Sequence substitutions in a minibinder against a DUF559 domain-containing protein

The target was a DUF559 domain-containing protein from Actinomycetaceae.

Target sequence: MLARYLRCDPSREAPLMACDAALHQGHTNIETIAALLRGPGSRQALRRLALASPRARSPLETLARLQLYDAGIPFEDGVVIPHVGEVDLLVDGRLVMELDGYTYHEDDFQFAKDRTRDRELVRQGYRVARFTRKDVHLGKVGAEVRSLLAARDDLLGRPHTADGSMAVKNDDKRGSRRPRRS

Starting binder sequence: MTEEERRDKEEMVDALRHMAEQHGGDLGRAADRAMRAVARADDDEIDGILERLADEIERLAQQ

Structure prediction before any mutation:
Amino acid sequence: MLARYLRCDPSREAPLMACDAALHQGHTNIETIAALLRGPGSRQALRRLALASPRARSPLETLARLQLYDAGIPFEDGVVIPHVGEVDLLVDGRLVMELDGYTYHEDDFQFAKDRTRDRELVRQGYRVARFTRKDVHLGKVGAEVRSLLAARDDLLGRPHTADGSMAVKNDDKRGSRRPRRS
Amino acid sequence: MTEEERRDKEEMVDALRHMAEQHGGDLGRAADRAMRAVARADDDEIDGILERLADEIERLAQQ
């Protein structure tokens, strides 16, 4: 069972990456989605479409998301955390995943912003796990995240700002979704 | 219903549930309705449910 969750399937990865990229850029319209659900192959198309996310911003995020899905681990993508910004993935409402494939060591200003951002996440009660490009390509995400969740299963409360604000999903790709409100 | 058909149905229910959770509004509600319909369906009814979901999605695109 565990080996199944660690193995990447190239036949699923490439089409899903293409669909995520199109949705992120707003190129796939809703009529194209409907056409995929008609006729032969519609069941496989549904499974691929259901895994696609308009909030994915990079191929590494797509690969990590697939590994979390295959491992049965609940997650959110495109989450904006107050005073932090958009994080790559949020697992179980409390573990922020950052995918380190695009860190280029460009200047001290960007490096300092990243450290300030990490401290703010910790201040709000989040845990942070950074995954390298190699970690993701080796299929390690599911097992590592499961281990991390088990290590801190007794954590109290949900993360929030000092003013009680909660993380919200980034809905600007489609323009049709509304944030949930209490 | 065969074991393969039952497993396929379960996978589609899970996919539709995920779709409903990832999309809010009318699209999410349409996916949720399709999910419930597939859960109750025999295998030979599922393709029809997907056709109806496609029809509903197209109507939403025209609003």
């Amino acid at each position: 069972m565990l080996a199944r969750y660690l193995r990447c399937d190239p036949s699923r990865e490439a089409p899903l990456m293409a669909c995520d990229a199109a949705l992120h850029q707003g190129h796939t319209n809703i009529e194209t989605i409907a056409a995929l659900l008609r006729g032969p192959g519609s069941r496989q198309a549904l499974r691929r479409l259901a895994l696609a996310s308009p909030r994915a911003r990079s191929p590494l995020e797509t690969l990590a998301r697939l590994q979390l899905y295959d491992a049965g681990i609940p997650f959110e993508d495109g989450v904006v955390i107050p005073h932090v910004g958009e994080v790559d993935l949020l697992v179980d409402g409390r573990l922020v995943m950052e995918l380190d494939g695009y860190t280029y060591h460009e200047d001290d200003f960007q490096f300092a912003k990243d450290r300030t951002r990490d401290r703010e996440l910790v201040r709000q009660g989040y845990r942070v796990a950074r995954f390298t490009r190699k970690d993701v390509h080796l299929g390690k995400v599911g097992a590592e995240v499961r281990s991390l969740l088990a290590a801190r299963d007794d954590l109290l409360g949900r993360p929030h700002t000092a003013d009680g604000s909660m993380a919200v999903k980034n809905d600007d790709k489609r323009g049709s979704r509304r944030p949930r409100r209490s | 219903m065969t074991e393969e058909e039952r497993r396929d149905k379960e996978e589609m229910v899970d996919a539709l549930r995920h779709m409903a959770e990832q999309h809010g509004g009318d699209l999410g509600r349409a996916a949720d309705r399709a999910m419930r319909a597939v859960a109750r369906a025999d295998d030979d009814e599922i393709d029809g449910i997907l056709e109806r979901l496609a029809d509903e999605i197209e109507r939403l695109a025209q609003q």

All structures were computed, and the effect of each substitution was inferred from a model's assessment of the interface rather than measured.

(1) The first step changed D to Y at position 43 and I to K at position 46, in binder helix 3. The starting binder could not be placed reliably on the target, so neither original residue had assignable contacts. Predicted binding was reduced. The variant's placement was also uncertain, leaving the loss unexplained, and the starting design remained the parent sequence.

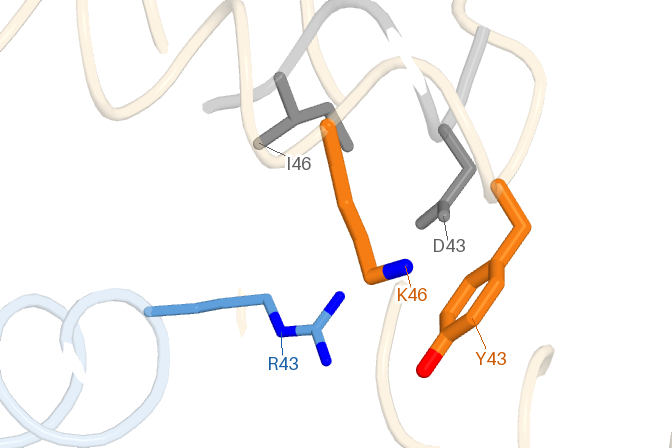
D to Y at position 43 and I to K at position 46, with old side chains in gray, new ones in orange and target R43 in blue. The close-ups each come from a single predicted structure, whose polar contacts are dashed; the discussion ignores those that don't recur across predictions.

(2) In helix 1, M was changed to V at position 12, which likewise had no known contacts. Predicted binding was essentially unchanged. The binder still lacked a dependable placement, and the substitution was not kept.

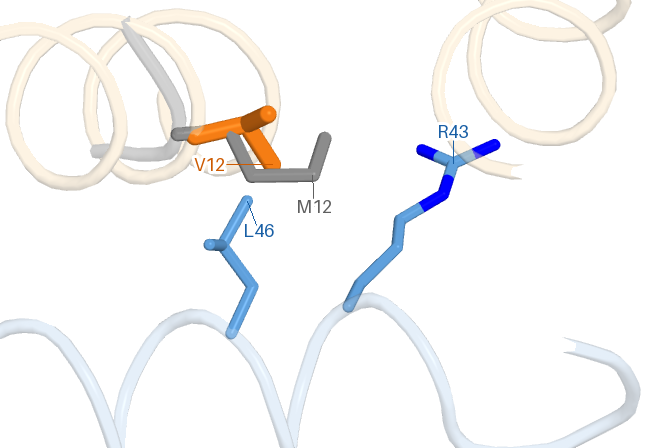
M to V at position 12 near target R43 and L46, with the parent overlaid on the variant's pose.

(3) This step combined D to L at position 47 with E to V at position 58, both helix 3 sites without established partners. The pair was predicted to be harmful and was discarded. No trustworthy complex emerged to show why.

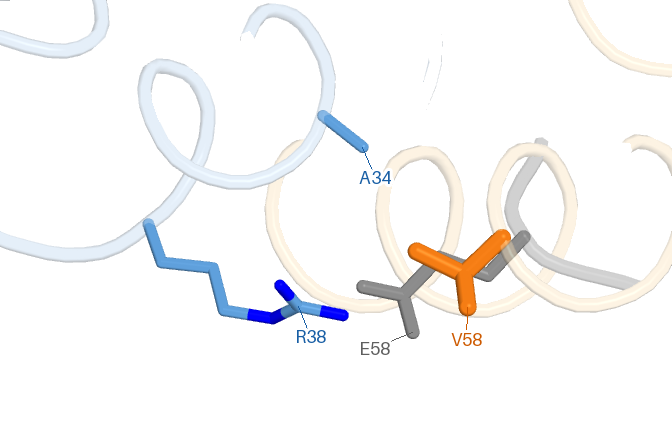
E to V at position 58, beside target A34 and R38.

(4) A single substitution changed I to D at position 46, whose contacts were still undefined. It was predicted to weaken binding, and the parent sequence stood. The binding mode remained too uncertain to suggest a cause.

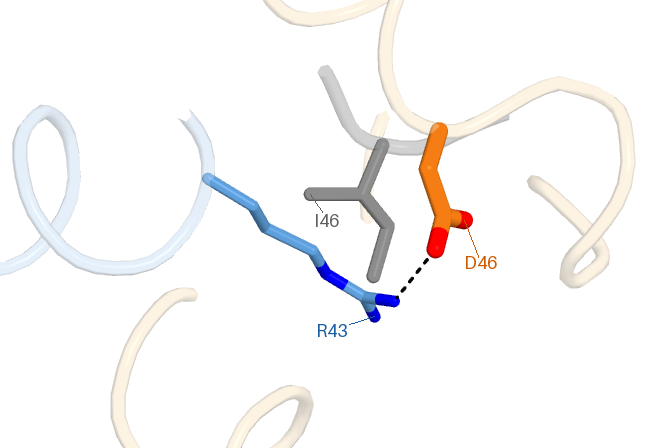
I to D at position 46 near target R43, with the parent overlaid on the variant's pose.

(5) Next, L was changed to I at position 50, another helix 3 site with no assigned contacts. The modelled interface improved greatly, and this variant became the parent sequence. The binder now adopted a well-defined position, with I50 against target L37, R43 and L46. Isoleucine matches leucine in size but branches closer to the backbone, so its shape probably suited this largely nonpolar patch better.

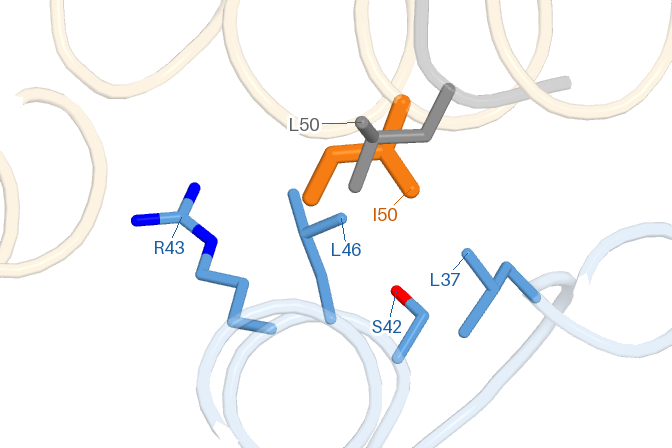
L to I at position 50, among target L37, S42, R43 and L46.

(6) This step changed M to L at position 12, which lay against target R43 and R47, and I to M at position 57, which touched target E31 and A34. Predicted binding was improved, and both were carried forward. Binder L12 added target L46 to the existing contacts, while M57 kept the same partners. Fuller hydrophobic coverage of target L46 or the flexibility of methionine may have helped, but the effects were not separated.

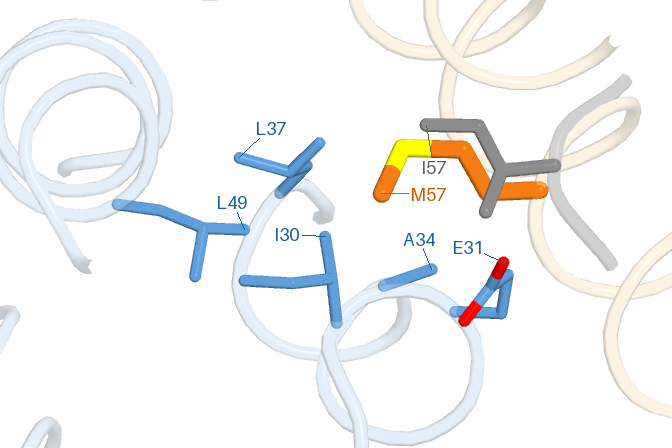
I to M at position 57, with target I30, E31, A34, L37 and L49.

(7) Three substitutions came together: A to F at position 15, Q to Y at position 22 and D to W at position 55. Binder A15 had touched target R47 and formed a backbone hydrogen bond to Y69. Binder Q22 had hydrogen-bonded to target R55 and F75, and binder D55 had formed a salt bridge with target R38. The modelled interface deteriorated sharply, and all three were dropped. The phenylalanine contacted target R47, A50, L51 and Y69, the tyrosine met F75 and hydrogen-bonded to S53, R55 and D77, and the tryptophan rested on R38. These contacts may not have compensated for the lost backbone bond to Y69 and the lost salt bridge.

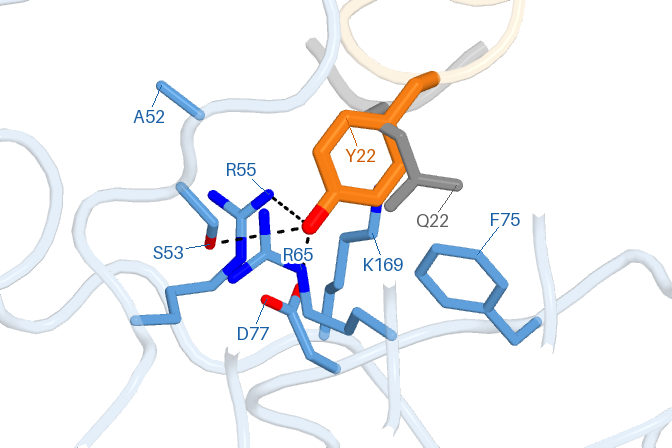
Q to Y at position 22, with target A52, S53, R55, R65, F75, D77 and K169.

(8) The residue touching target R47 and Y69 was then varied alone, from A to Q at position 15. This was predicted to weaken binding greatly, so alanine stayed. Glutamine still met R47, but the backbone hydrogen bond to Y69 disappeared, as did that between binder Q22 and target R55. A small side chain probably let helix 1 approach closely enough for such bonding.

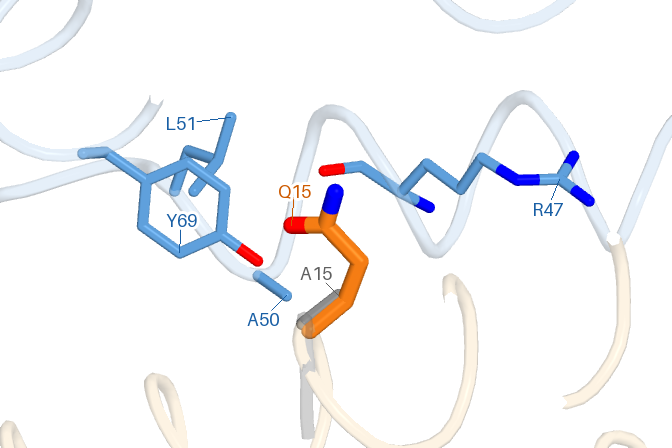
A to Q at position 15, facing target R47, A50, L51 and Y69.

(9) This step changed L to I at position 16, which rested on target L46, and D to P at position 47, which formed a salt bridge with target R43. Predicted binding was much reduced, and neither was retained. The isoleucine only grazed L46, the proline had no stable partner, and binder Q22 lost its bond to the backbone of target F75. Proline may also have distorted helix 3, since it cannot donate a backbone hydrogen bond.

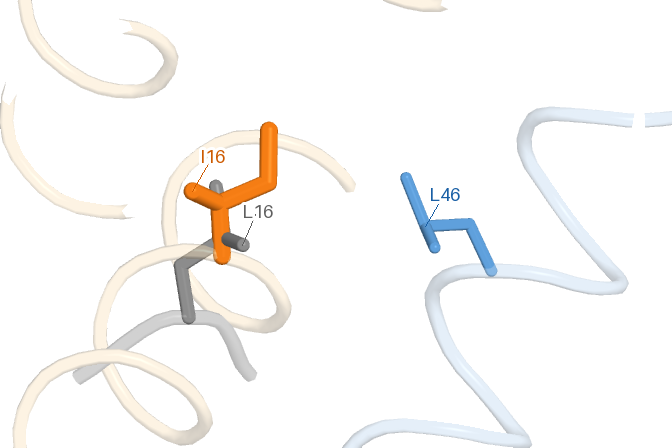
L to I at position 16, beside target L46.

(10) The substitutions were L to V at position 12, H to Y at position 23 in a loop, and L to Y at position 27 in helix 2. The first site had contacted target R43, L46 and R47, the second I30, and the third I30 and E31. The combination was predicted to be very harmful and was set aside. Valine reached only R43, and of the tyrosines only Y27 stayed on target I30. The binder shifted, gaining contacts with target A34 but losing the holds of its A15 on Y69 and its H18 on L51 and Y69. Either the shorter valine or the bulkier rings could have displaced it.

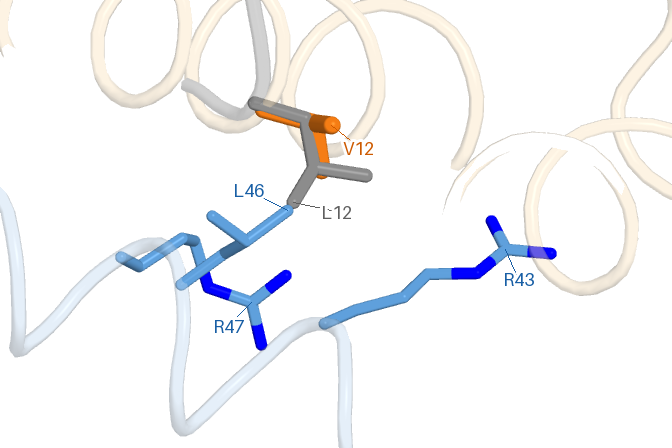
L to V at position 12 near target R43, L46 and R47, with the parent overlaid on the variant's pose.

(11) In helix 1, M was changed to Q at position 19, where it had sat against target A50. Predicted binding fell steeply, and methionine was kept. The variant could no longer be placed reliably, perhaps because a polar amide was costly to bury in a nonpolar site.

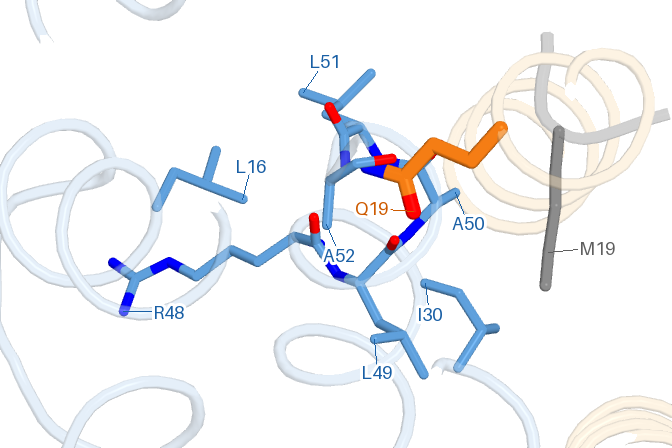
M to Q at position 19, overlaid on the parent's pose, with target L16, I30, R48, L49, A50, L51 and A52.

(12) This step changed H to F at position 18, L to F at position 53 and A to R at position 61. The histidine had touched target L51, Y69 and F75, the leucine L46, and the alanine E31. Together they were predicted to strengthen binding, and all entered the parent sequence. Both phenylalanines kept the earlier partners, and the arginine added target T32. Better hydrophobic packing may have outweighed the loss of backbone-mediated bonds at binder Q22 and of a salt bridge between binder E58 and target R38.

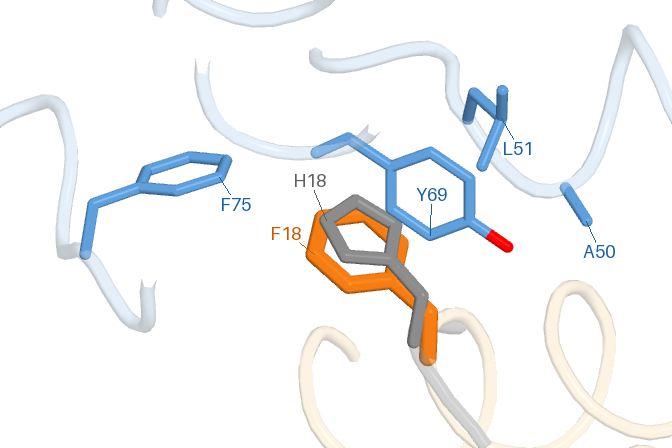
H to F at position 18, with target A50, L51, Y69 and F75.

(13) Here D was changed to E at position 14, which had only brushed target Y69, and F to H at position 18, which lay against target L51, Y69 and F75. Predicted binding was about the same, so the parent sequence stood. Glutamate made fuller contact with Y69, and histidine kept the phenylalanine's partners, suggesting that either ring could serve.

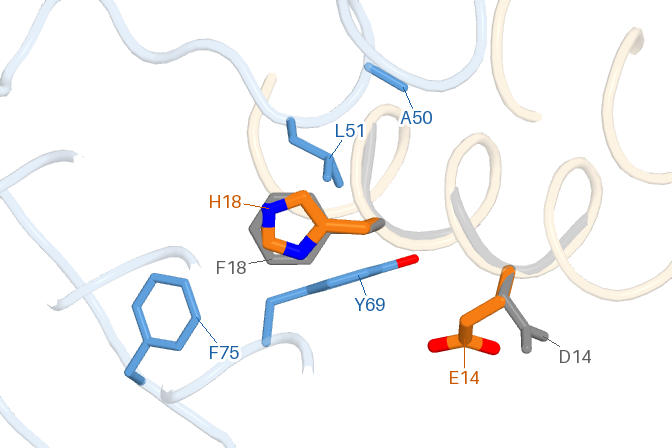
D to E at position 14 and F to H at position 18, near target A50, L51, Y69 and F75.

(14) This step changed Q to N at position 22, H to N at position 23 and R to A at position 61. Their respective target partners had been R55, I30, and E31 with T32. The set was predicted to be harmless but was not adopted. Binder N22 formed a backbone hydrogen bond to R55, N23 scarcely reached I30, and A61 kept the arginine's partners. The restored salt bridge from binder E58 to target R38 may have offset small losses.

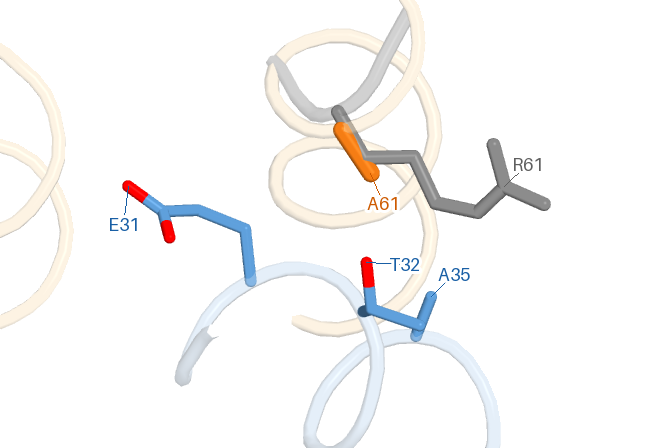
R to A at position 61, beside target E31, T32 and A35.

(15) The substitution of Q to N at position 22, the partner of target R55, was combined with I to E at position 46 and E to D at position 51. Binder I46 had touched target R43, while E51 had formed a salt bridge with target R38 and a hydrogen bond to the G39 backbone. Predicted binding was effectively unchanged, and the parent sequence was retained. The shorter aspartate hardly reached either partner. Binder E46 formed a salt bridge with R43 as binder D43 and D47 lost theirs, and binder L12 regained contact with it, so gains and losses may have balanced.

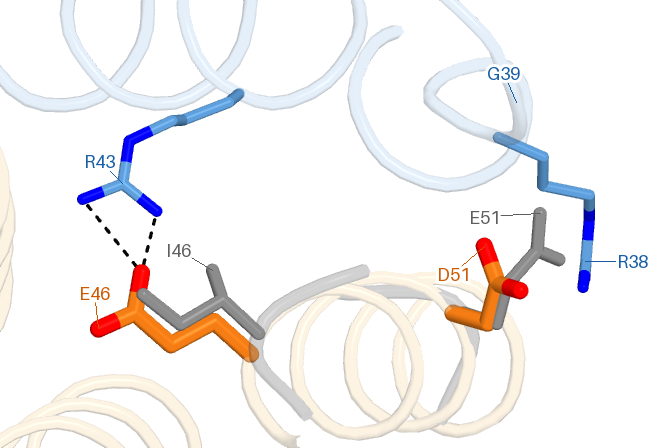
I to E at position 46 and E to D at position 51, with target R38, G39 and R43.

(16) This step changed A to L at position 15, M to V at position 19 and I to Y at position 46. The alanine had engaged target R47 and Y69, the methionine A50, and the isoleucine R43. The modelled interface deteriorated severely, and the variant was rejected. No reliable placement remained, consistent with the sensitivity of positions 15 and 19, although no single substitution could be blamed.

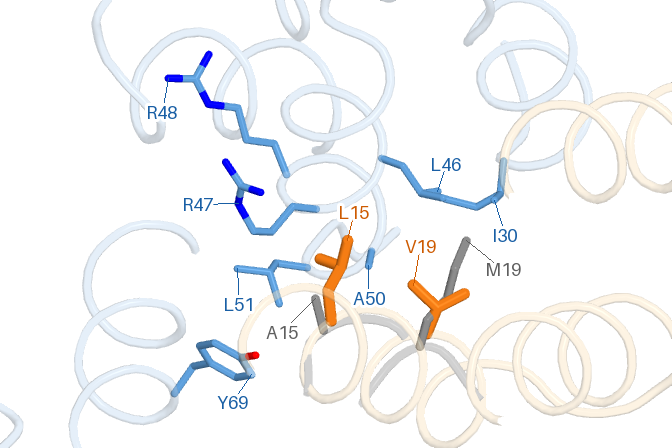
A to L at position 15 and M to V at position 19, overlaid on the parent's pose, with target I30, L46, R47, R48, A50, L51 and Y69.

The best design was that of step 12, with predicted binding far stronger than at the start. It carried the substituted residues L12, F18, I50, F53, M57 and R61.

Final binder sequence: MTEEERRDKEELVDALRFMAEQHGGDLGRAADRAMRAVARADDDEIDGIIERFADEMERLRQQ

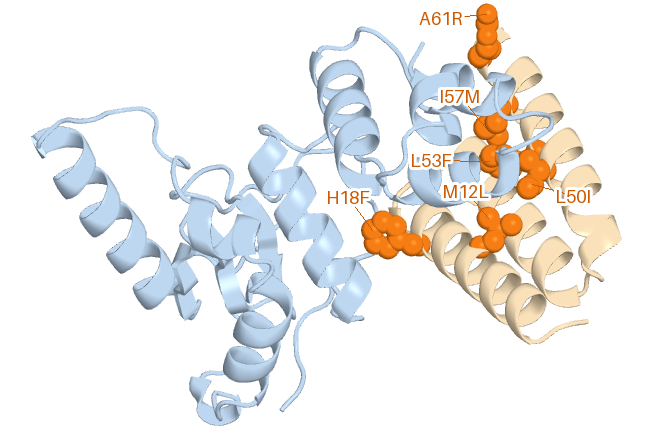
The final complex, with the target in pale blue, the binder in pale orange and side chains differing from the start as orange spheres.

Against this target, the predictions favored a hydrophobic face formed by binder helices 1 and 3. Single substitutions supported isoleucine at position 50 against target R43 and L46, a small alanine at position 15 beside target R47 and Y69, and methionine at position 19 on target A50. Less direct evidence favored binder L12, L16 and F53 around target L46, methionine at position 57 near target A34, and a ring at position 18 against target L51, Y69 and F75. Acidic binder residues at positions 43, 47, 51 and 55 complemented target R43 and R38 and tolerated some rearrangement, while position 61 appeared permissive. The predictions disfavored larger residues at position 15, a polar amide at position 19 and, in the starting background, aspartate at position 46. Proline at position 47 was also suspect, although it was never tested alone.